Editing an antibody against Chitinophaga ClpS

The target is the ATP-dependent Clp protease adaptor protein ClpS from Chitinophaga.

Target sequence: MDKMYNVHISGYREGKLPFVSLVKLLLKYKNMSLEDARATVDKVWARKPIAVEFTDLNTATEFSKSADEAGLNCIVNEQP

Starting antibody Fv, with heavy chain (HC) and light chain (LC) each numbered sequentially: VH: QVQLLESGAELARPGASVKLSCKASGYTFTDHIMQWVRQRPGQGLEWIGAIYPENGITRYSQKFKGKATLTADTSSSTASMQLSSLASEDSAVYYCARLLGDRDYWGQGTSVTVSS VL: DIQMTQSPSSLSASLGGKVTITCKANQDVLGFLAWYQHKPGKGPRLLIYYASRLRSGISSRFSGSGSGRDYSFSISNLEPEDAATYYCLQTVDIPLTFGGGTKLEIK

Structure prediction before any mutation:
């Protein structure tokens, strides 16, 4: 089984509205449909924790860094 | 089938408050953002704000902060909007809507008329 | 906030004709663009979602296209019931923002 990594998004910082940036990241890194991207961003809007899965740590780290720059609170973990 | 049923027309005096309701059926009310939109006579559609019913988190257009207050009652699957300190410019048709791709649903609209 | 500039604000066209309405955003809306028909006394009616997808049950006379900041909406073979006001809506970011509307009259 290949290792899997999660970027956990637990919220966003005050004074930033990261939603357009998050949509761009989901489309770019996950090739999500517009419907799936919308649903994911709506959860973040509602301050619900989400996780975005990756098979490559470097890619997860790039995603996490870009999300953090957009104002999202993120951590990267390897799945058990 | 999804249905959004809005409360009846309101006639109010300046300075009063009204509370508009939107009863949802045919879907899991708590799982989806509820939007509120208005149209003043002779004008276009304006987004007022939205609420996530499960936890009550709201967002408002800057124009409507302090004017509109959104709430949700999960036990009755009802979203509500209170409009306070009514003035003539608040006369409009107010819609609730659930916007989700092709699963887009709108209430029939509630007319609010503010007159002395 | 994302601003949507819709053109034209009004137009008049003949039965059986074709019209095209445009919306331009001041930033990329990533295809999160819908088109609505709105008639007095009724709620807005979704015609096109995600820029180009025809809603189930809507006539194929309606179409949409575009990407990025530039979107178009067309009605072919105009019928009398097409007289209405048409709006675009971006849903990529809050506040959600509508175009200014296009009032279509059939002469």
């Amino acid at each position: 089984m290949d290792k899997m990594y999660n970027v956990h998004i637990s919220g966003y910082r005050e004074g930033k509205l990261p939603f357009v940036s998050l949509v761009k990241l989901l489309l770019k890194y996950k090739n999500m449909s517009l419907e799936d991207a919308r649903a994911t961003v709506d959860k973040v809007w509602a301050r619900k924790p989400i996780a975005v899965e990756f098979t490559d740590l470097n890619t997860a780290t790039e995603f996490s860094k870009s999300a953090d720059e957009a104002g999202l609170n993120c951590i990267v973990n390897e799945q058990p | 089938q999804v249905q959004l049923l809005e409360s009846g027309a309101e006639l109010a005096r300046p300075g009063a408050s009204v509370k508009l309701s939107c009863k949802a059926s045919g879907y899991t009310f708590t799982d989806h953002i509820m939007q509120w939109v208005r149209q003043r006579p002779g004008q276009g559609l304006e987004w007022i704000g939205a609420i996530y019913p499960e936890n009550g988190i709201t967002r408002y257009s800057q124009k409507f902060k302090g004017k509109a207050t959104l709430t949700a009652d999960t036990s009755s699957s009802t979203a509500s909007m209170q409009l306070s300190s009514l003035a003539s410019e608040d006369s409009a048709v107010y819609y609730c809507a659930r916007l989700l791709g092709d699963r887009d649903y709108w209430g029939q609209g509630t007319s609010v008329t503010v007159s002395s | 906030d994302i601003q949507m500039t819709q053109s034209p604000s009004s137009l008049s066209a003949s039965l059986g004709g074709k019209v095209t309405i445009t919306c331009k955003a001041n930033q990329d809306v990533l295809g999160f663009l819908a088109w609505y028909q709105h008639k007095p006394g009724k709620g807005p009616r979704l015609l096109i979602y995600y820029a180009s997808r025809l809603r189930s049950g809507i006539s194929s006379r309606f179409s949409g296209s575009g990407s990025g900041r530039d979107y178009s909406f067309s009605i072919s073979n105009l019928e009398p019931e097409d007289a209405a006001t048409y709006y675009c809506l971006q849903t990529v970011d809050i506040p959600l923002t509508f175009g200014g509307g296009t009032k279509l009259e059939i002469k």

The structures and effects described here are model predictions, and none has been checked by experiment.

The first round is HC I57V/L99I. HC I57, in CDR-H2, rests against the target's A46 and R47, while HC L99, in CDR-H3, has no lasting contact with ClpS. Computed binding goes up, and this design becomes the current lead. The shorter valine keeps A46 and lets go of R47. HC I99 stays off the target, but its neighbor HC L100 now meets the target's R38. The gain may be indirect, and neither edit can be credited alone.

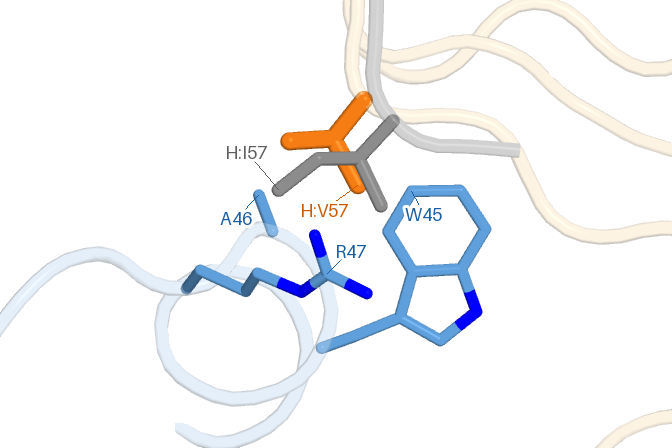
HC I57V beside ClpS W45, A46 and R47, with the old side chain in gray, the new one in orange and target residues in blue. Throughout, dashed lines are the polar contacts of just the one model drawn; the text follows the consensus of the predictions, so the two can differ.

Next comes HC V57I/R59T. HC V57 touches the target's A46. HC R59 lies against W45 and hydrogen bonds to its backbone and to Y12, but sits near the like charge of R47. Computed binding holds about level, so the current lead stays. Isoleucine reaches W45, A46 and R47, threonine keeps only W45, and LC D93 and LC I94 form polar contacts with the target's K16. These gains and the relief of charge repulsion may offset the lost hydrogen bonds.

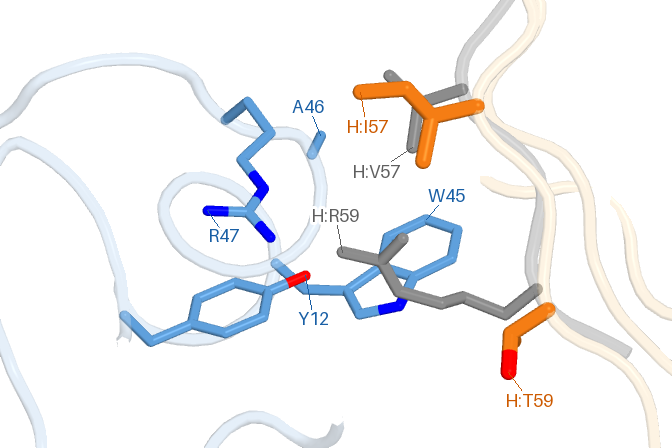
HC V57I/R59T with ClpS Y12, W45, A46 and R47.

LC G31L adds a side chain in CDR-L1, where the glycine only grazes the target's L34. Computed binding goes down, and the edit is dropped. The leucine does settle against L34, so the contacts don't explain the loss. Possibly the loop needs the backbone freedom of glycine.

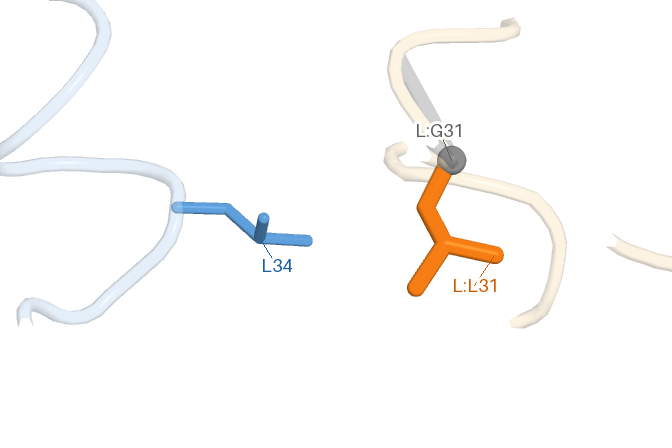
LC G31L next to ClpS L34.

HC L100Q changes the CDR-H3 leucine that leans on the target's R38. Up goes computed binding, making this the current lead. The glutamine only brushes D42, and the backbone of LC V92 loses a hydrogen bond to R38, so added contact is not the explanation. A polar amide may simply suit the charged surroundings of R38 and D42 better than a hydrocarbon does.

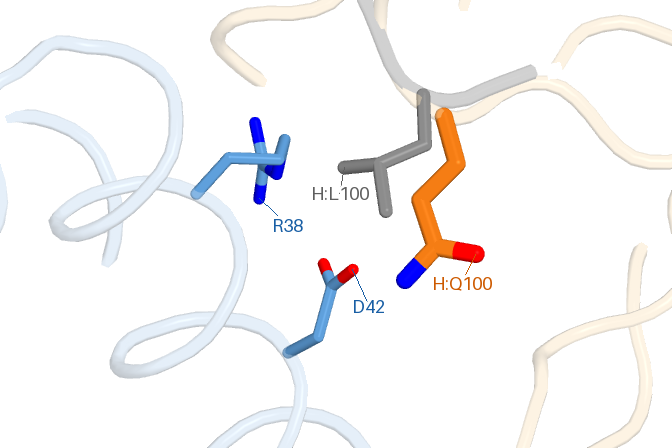
HC L100Q near ClpS R38 and D42.

The following round is LC L30V/P95A. LC L30, in CDR-L1, sits on V23 and K24 of a target helix, and LC P95, in CDR-L3, makes no steady contact. Computed binding goes up, and both edits join the current lead. Valine touches K24 and L27, while alanine stays clear of ClpS. The backbone of LC D93 gains a hydrogen bond to R38, and HC V57 reaches W45 as HC A50 leaves it. HC R59 trades its hydrogen bonds for contact with L17. The antibody seems to reseat itself, though either edit could be responsible.

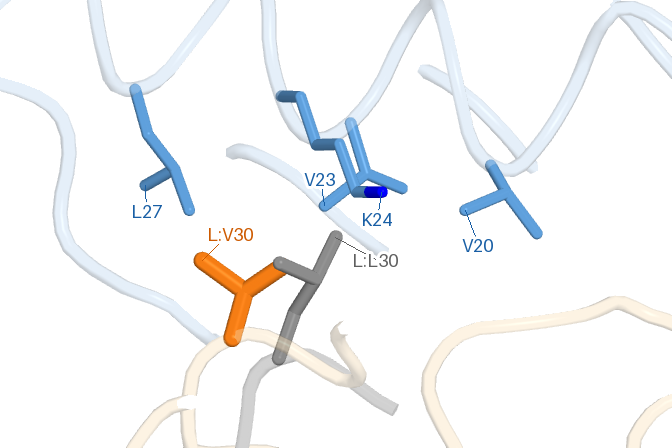
LC L30V with ClpS V20, V23, K24 and L27.

LC D28E/D93E lengthens two acidic side chains. LC D28 lies against the target's K24 and hydrogen bonds to it through its own backbone. LC D93 touches V20 and makes a backbone hydrogen bond to R38. Computed binding goes down sharply, and neither edit is kept. LC E28 forms a salt bridge with K24, while LC E93 leaves its old partners for F19. LC V92 takes over the bond to R38 but loses V23, and HC Y52 slips off W45. Disturbed nonpolar packing probably outweighs the new ion pair, but the edits are not tested separately.

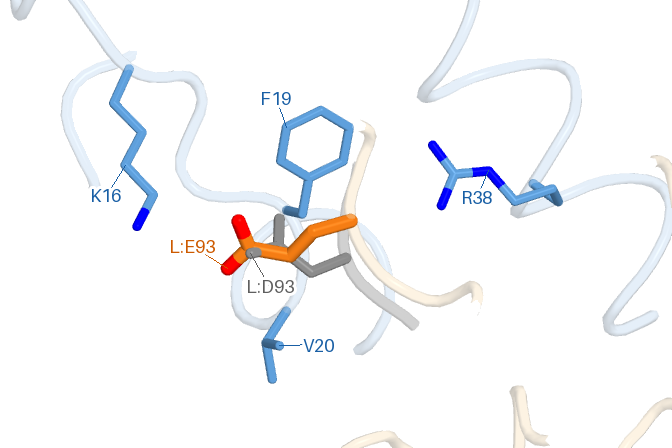
LC D93E among ClpS K16, F19, V20 and R38.

LC Y50G removes the CDR-L2 ring that covers the target's L34 and E35. There is little change in computed binding, and the current lead stands. Glycine hardly reaches L34, while LC F32 picks up L27. The tyrosine apparently contributes little, or little that its neighbor cannot replace.

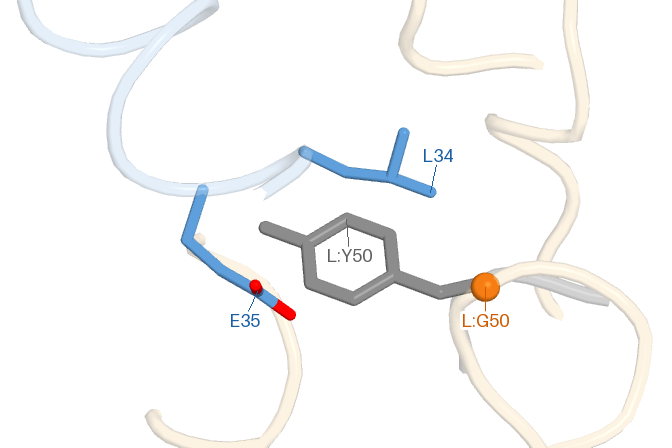
LC Y50G beside ClpS L34 and E35.

HC N55P replaces a CDR-H2 asparagine that hydrogen bonds to the backbone of the target's A46. The swap sends computed binding down and is set aside. Proline touches A46 but has no hydrogen bond donor, and it also constrains the loop. Contacts with L17, V20 and V23 thin out elsewhere. New ones, including a salt bridge from HC R103 to E35, do not appear to compensate.

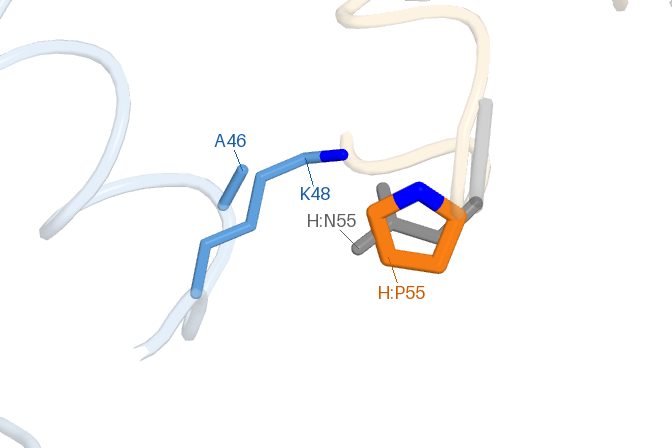
HC N55P with ClpS A46 and K48.

With HC Y52L, the residue in question is a CDR-H2 tyrosine spanning the target's W45, A46 and K48. Computed binding stays about the same, leaving the current lead in place. Leucine holds W45 and A46 without reaching K48, while HC I33 loses D42 and HC V57 loses A46. A sizeable nonpolar side chain seems sufficient here, aromatic or not.

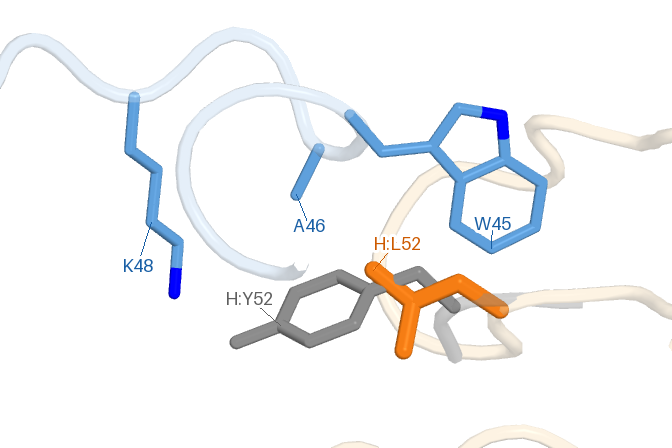
HC Y52L against ClpS W45, A46 and K48.

Then HC V57K is paired with LC F32Y. HC V57 contacts the target's W45 and A46, and LC F32, in CDR-L1, sits among V23, L34 and R38. The pair leaves computed binding essentially unchanged and is not carried forward. Lysine keeps W45 and hydrogen bonds to Y12, but brings positive charge near R47. Tyrosine retains the ring's contacts and adds a hydrogen bond to the L34 backbone. Repulsion and the cost of stripping water from polar groups may cancel what the new bonds offer.

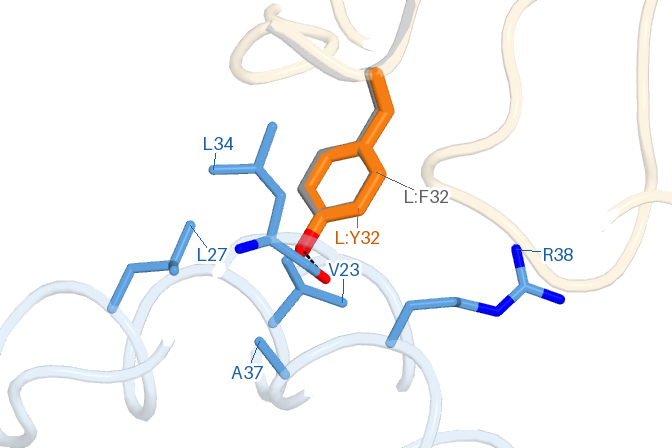
LC F32Y with ClpS V23, L27, L34, A37 and R38.

HC N55L/LC V30L revisits the asparagine bonded to the target's A46 backbone and the valine resting on K24 and L27. Computed binding goes down, so the current lead is retained. HC L55 scarcely meets A46, while LC L30 adds V23 to the valine's contacts. HC R59 leaves L17 and nears the like charge of K16, and the HC R103 salt bridge to E35 reappears. Losing the A46 hydrogen bond is a plausible cause, as with proline, although undoing LC L30V could also contribute.

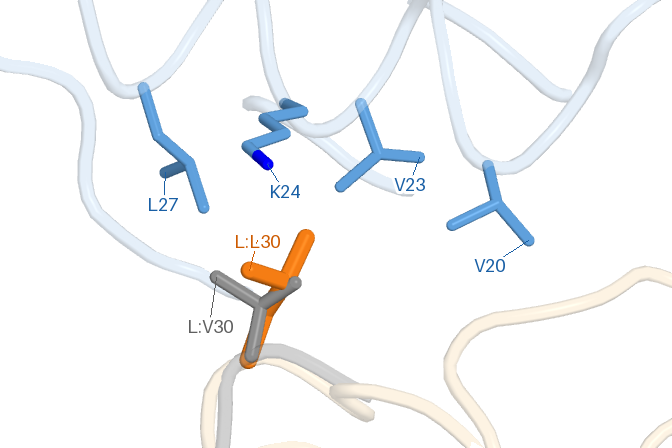
LC V30L alongside ClpS V20, V23, K24 and L27.

In HC E54K/LC V92W, one edit reverses the charge of a CDR-H2 glutamate that forms a salt bridge with the target's K48. The other enlarges a CDR-L3 valine nestled against V20 and V23. Computed binding goes down steeply, and the pair is discarded. The model cannot place this variant on ClpS with confidence, so its contacts are unknown. Lysine might repel K48 and tryptophan might crowd the helix, but this round cannot separate the two.

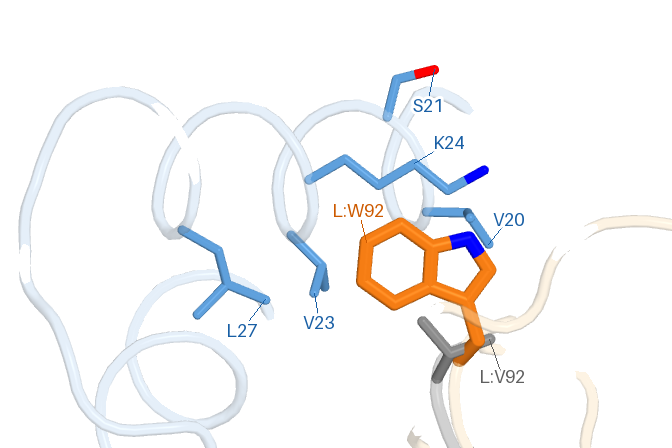
LC V92W laid onto the earlier design's pose, with ClpS V20, S21, V23, K24 and L27.

HC I33W puts a large ring in CDR-H1, where isoleucine contacts the target's D42 and W45. This takes computed binding down, and isoleucine stays. Tryptophan keeps both partners, adds A46 and hydrogen bonds to the D42 backbone, and LC D28 gains a salt bridge with K24. However, HC Y52 and HC V57 both lose W45, and LC D93 loses V20. The bulky ring probably makes its contacts at its neighbors' expense.

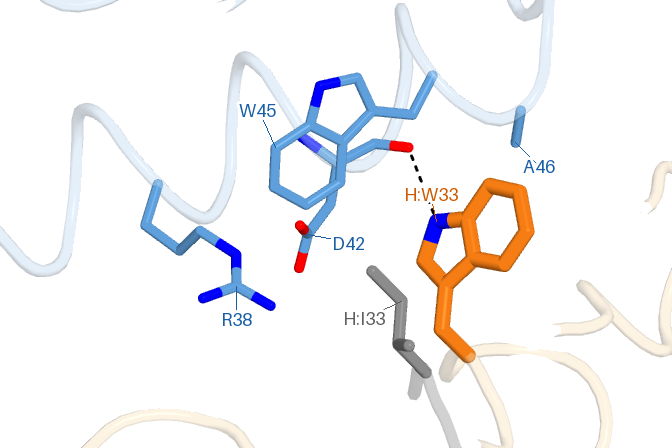
HC I33W with ClpS R38, D42, W45 and A46.

LC T91Q alters a CDR-L3 residue whose backbone hydrogen bonds to the target's R38. Computed binding hardly moves, and the current lead carries on unedited. Glutamine makes the same bond, which fits an interaction that relies on the main chain more than the side chain.

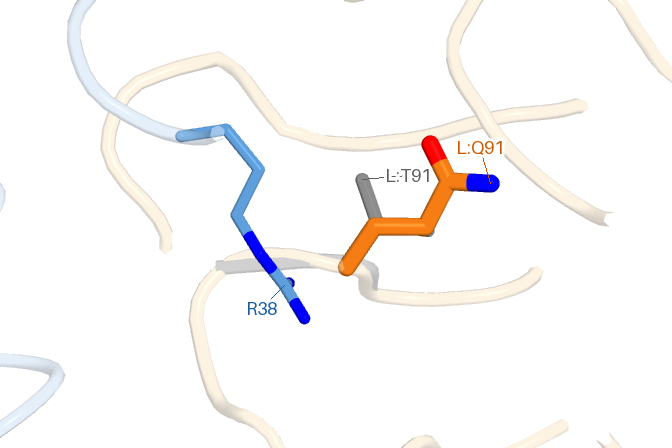
LC T91Q next to ClpS R38.

LC F32Y/Y50A changes both rings around the target's L34. LC F32 also touches V23 and R38, and LC Y50 also touches E35. No real shift in computed binding follows, and the edits are left behind. LC Y32 keeps its contacts, adds L27 and again hydrogen bonds to the L34 backbone, while LC A50 only skims L34. As with glycine at LC 50, the ring at LC 32 seems to cover this patch well enough.

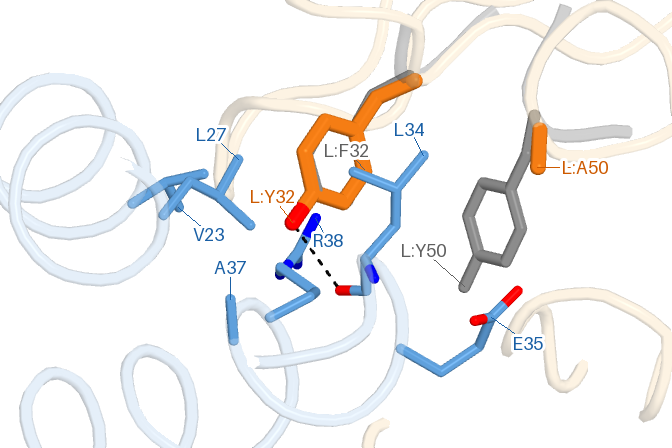
LC F32Y/Y50A with ClpS V23, L27, L34, E35, A37 and R38.

LC V92P exchanges the valine on the target's V20 and V23 for a residue of similar size. Computed binding goes down by a wide margin, and the valine is kept. Proline makes only glancing contact with F19, V20 and R38, and HC Y52 loses W45. Proline likely spoils the fit to the helix and may distort CDR-L3, whose backbone holds R38 on either side of this position.

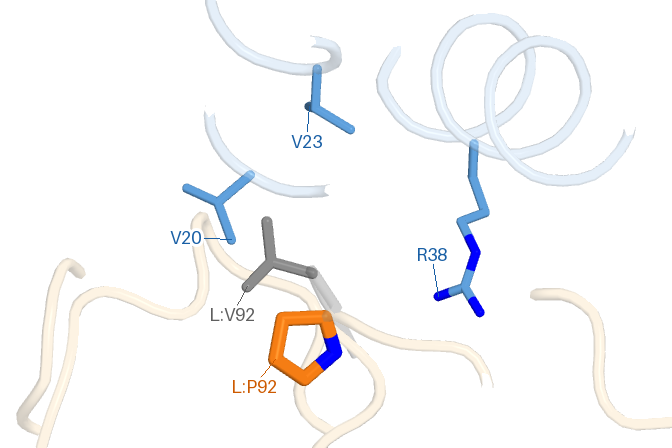
LC V92P near ClpS V20, V23 and R38.

HC Y52F/E54G takes the hydroxyl from the ring on the target's W45, A46 and K48, and removes the glutamate paired with K48. Computed binding remains roughly where it was, as does the current lead. Phenylalanine keeps the tyrosine's contacts, glycine makes no lasting ones, and HC V57 loses A46. Both the hydroxyl and the salt bridge look dispensable, at least when removed together.

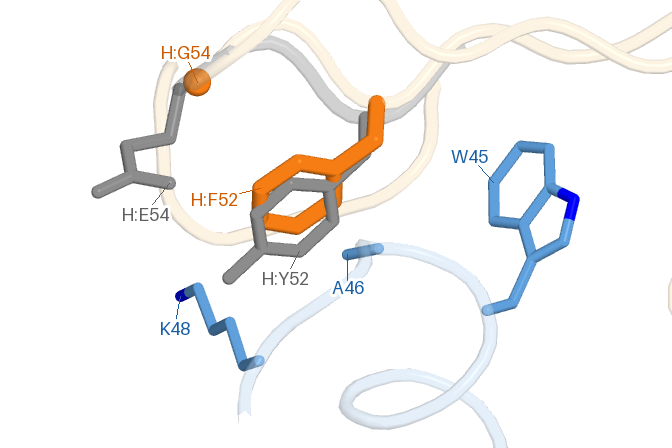
HC Y52F/E54G with ClpS W45, A46 and K48.

The best design overall is the current lead, carrying HC I57V/L99I/L100Q and LC L30V/P95A. Its computed binding is far above that of the starting antibody, and its interface is predicted with confidence.

Final sequence: VH: QVQLLESGAELARPGASVKLSCKASGYTFTDHIMQWVRQRPGQGLEWIGAIYPENGVTRYSQKFKGKATLTADTSSSTASMQLSSLASEDSAVYYCARIQGDRDYWGQGTSVTVSS VL: DIQMTQSPSSLSASLGGKVTITCKANQDVVGFLAWYQHKPGKGPRLLIYYASRLRSGISSRFSGSGSGRDYSFSISNLEPEDAATYYCLQTVDIALTFGGGTKLEIK

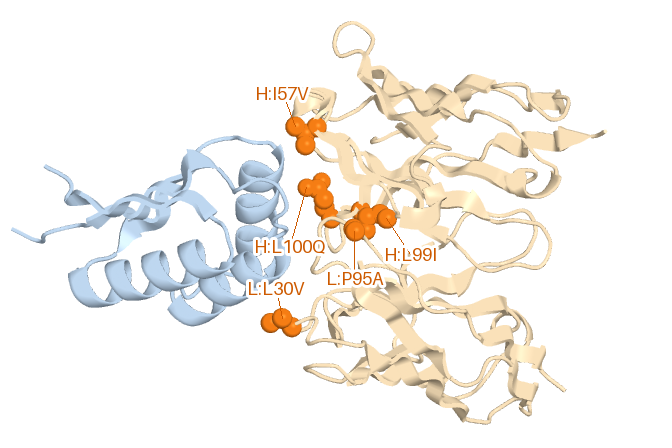
The final complex, with ClpS in pale blue, the antibody in pale orange and side chains that differ from the start as orange spheres.

The predictions favor a close, uncrowded fit to the helices of ClpS. The target's W45 is surrounded by HC I33, HC Y52, HC V57, HC R59 and LC I94. Here the model prefers isoleucine to tryptophan at HC 33, accepts tyrosine, phenylalanine or leucine at HC 52, and favors asparagine at HC 55 to hydrogen bond with the A46 backbone.

Along the target's V20, V23, K24 and L27, the favored design has compact valines at LC 30 and LC 92 and short aspartates at LC 28 and LC 93. An aromatic ring at LC 32 spans V23, L34 and R38. The backbone of LC 91 and LC 93 holds R38, and nearby HC 100 does better as glutamine than as leucine. LC 50 and the LC 91 side chain look more open to change.

The predictions argue against proline at LC 92 or HC 55, leucine at LC 31, lengthening both aspartates, and combining lysine at HC 54 with tryptophan at LC 92. On this target, a new salt bridge or hydrogen bond is not expected to pay for disturbing the packing already in place.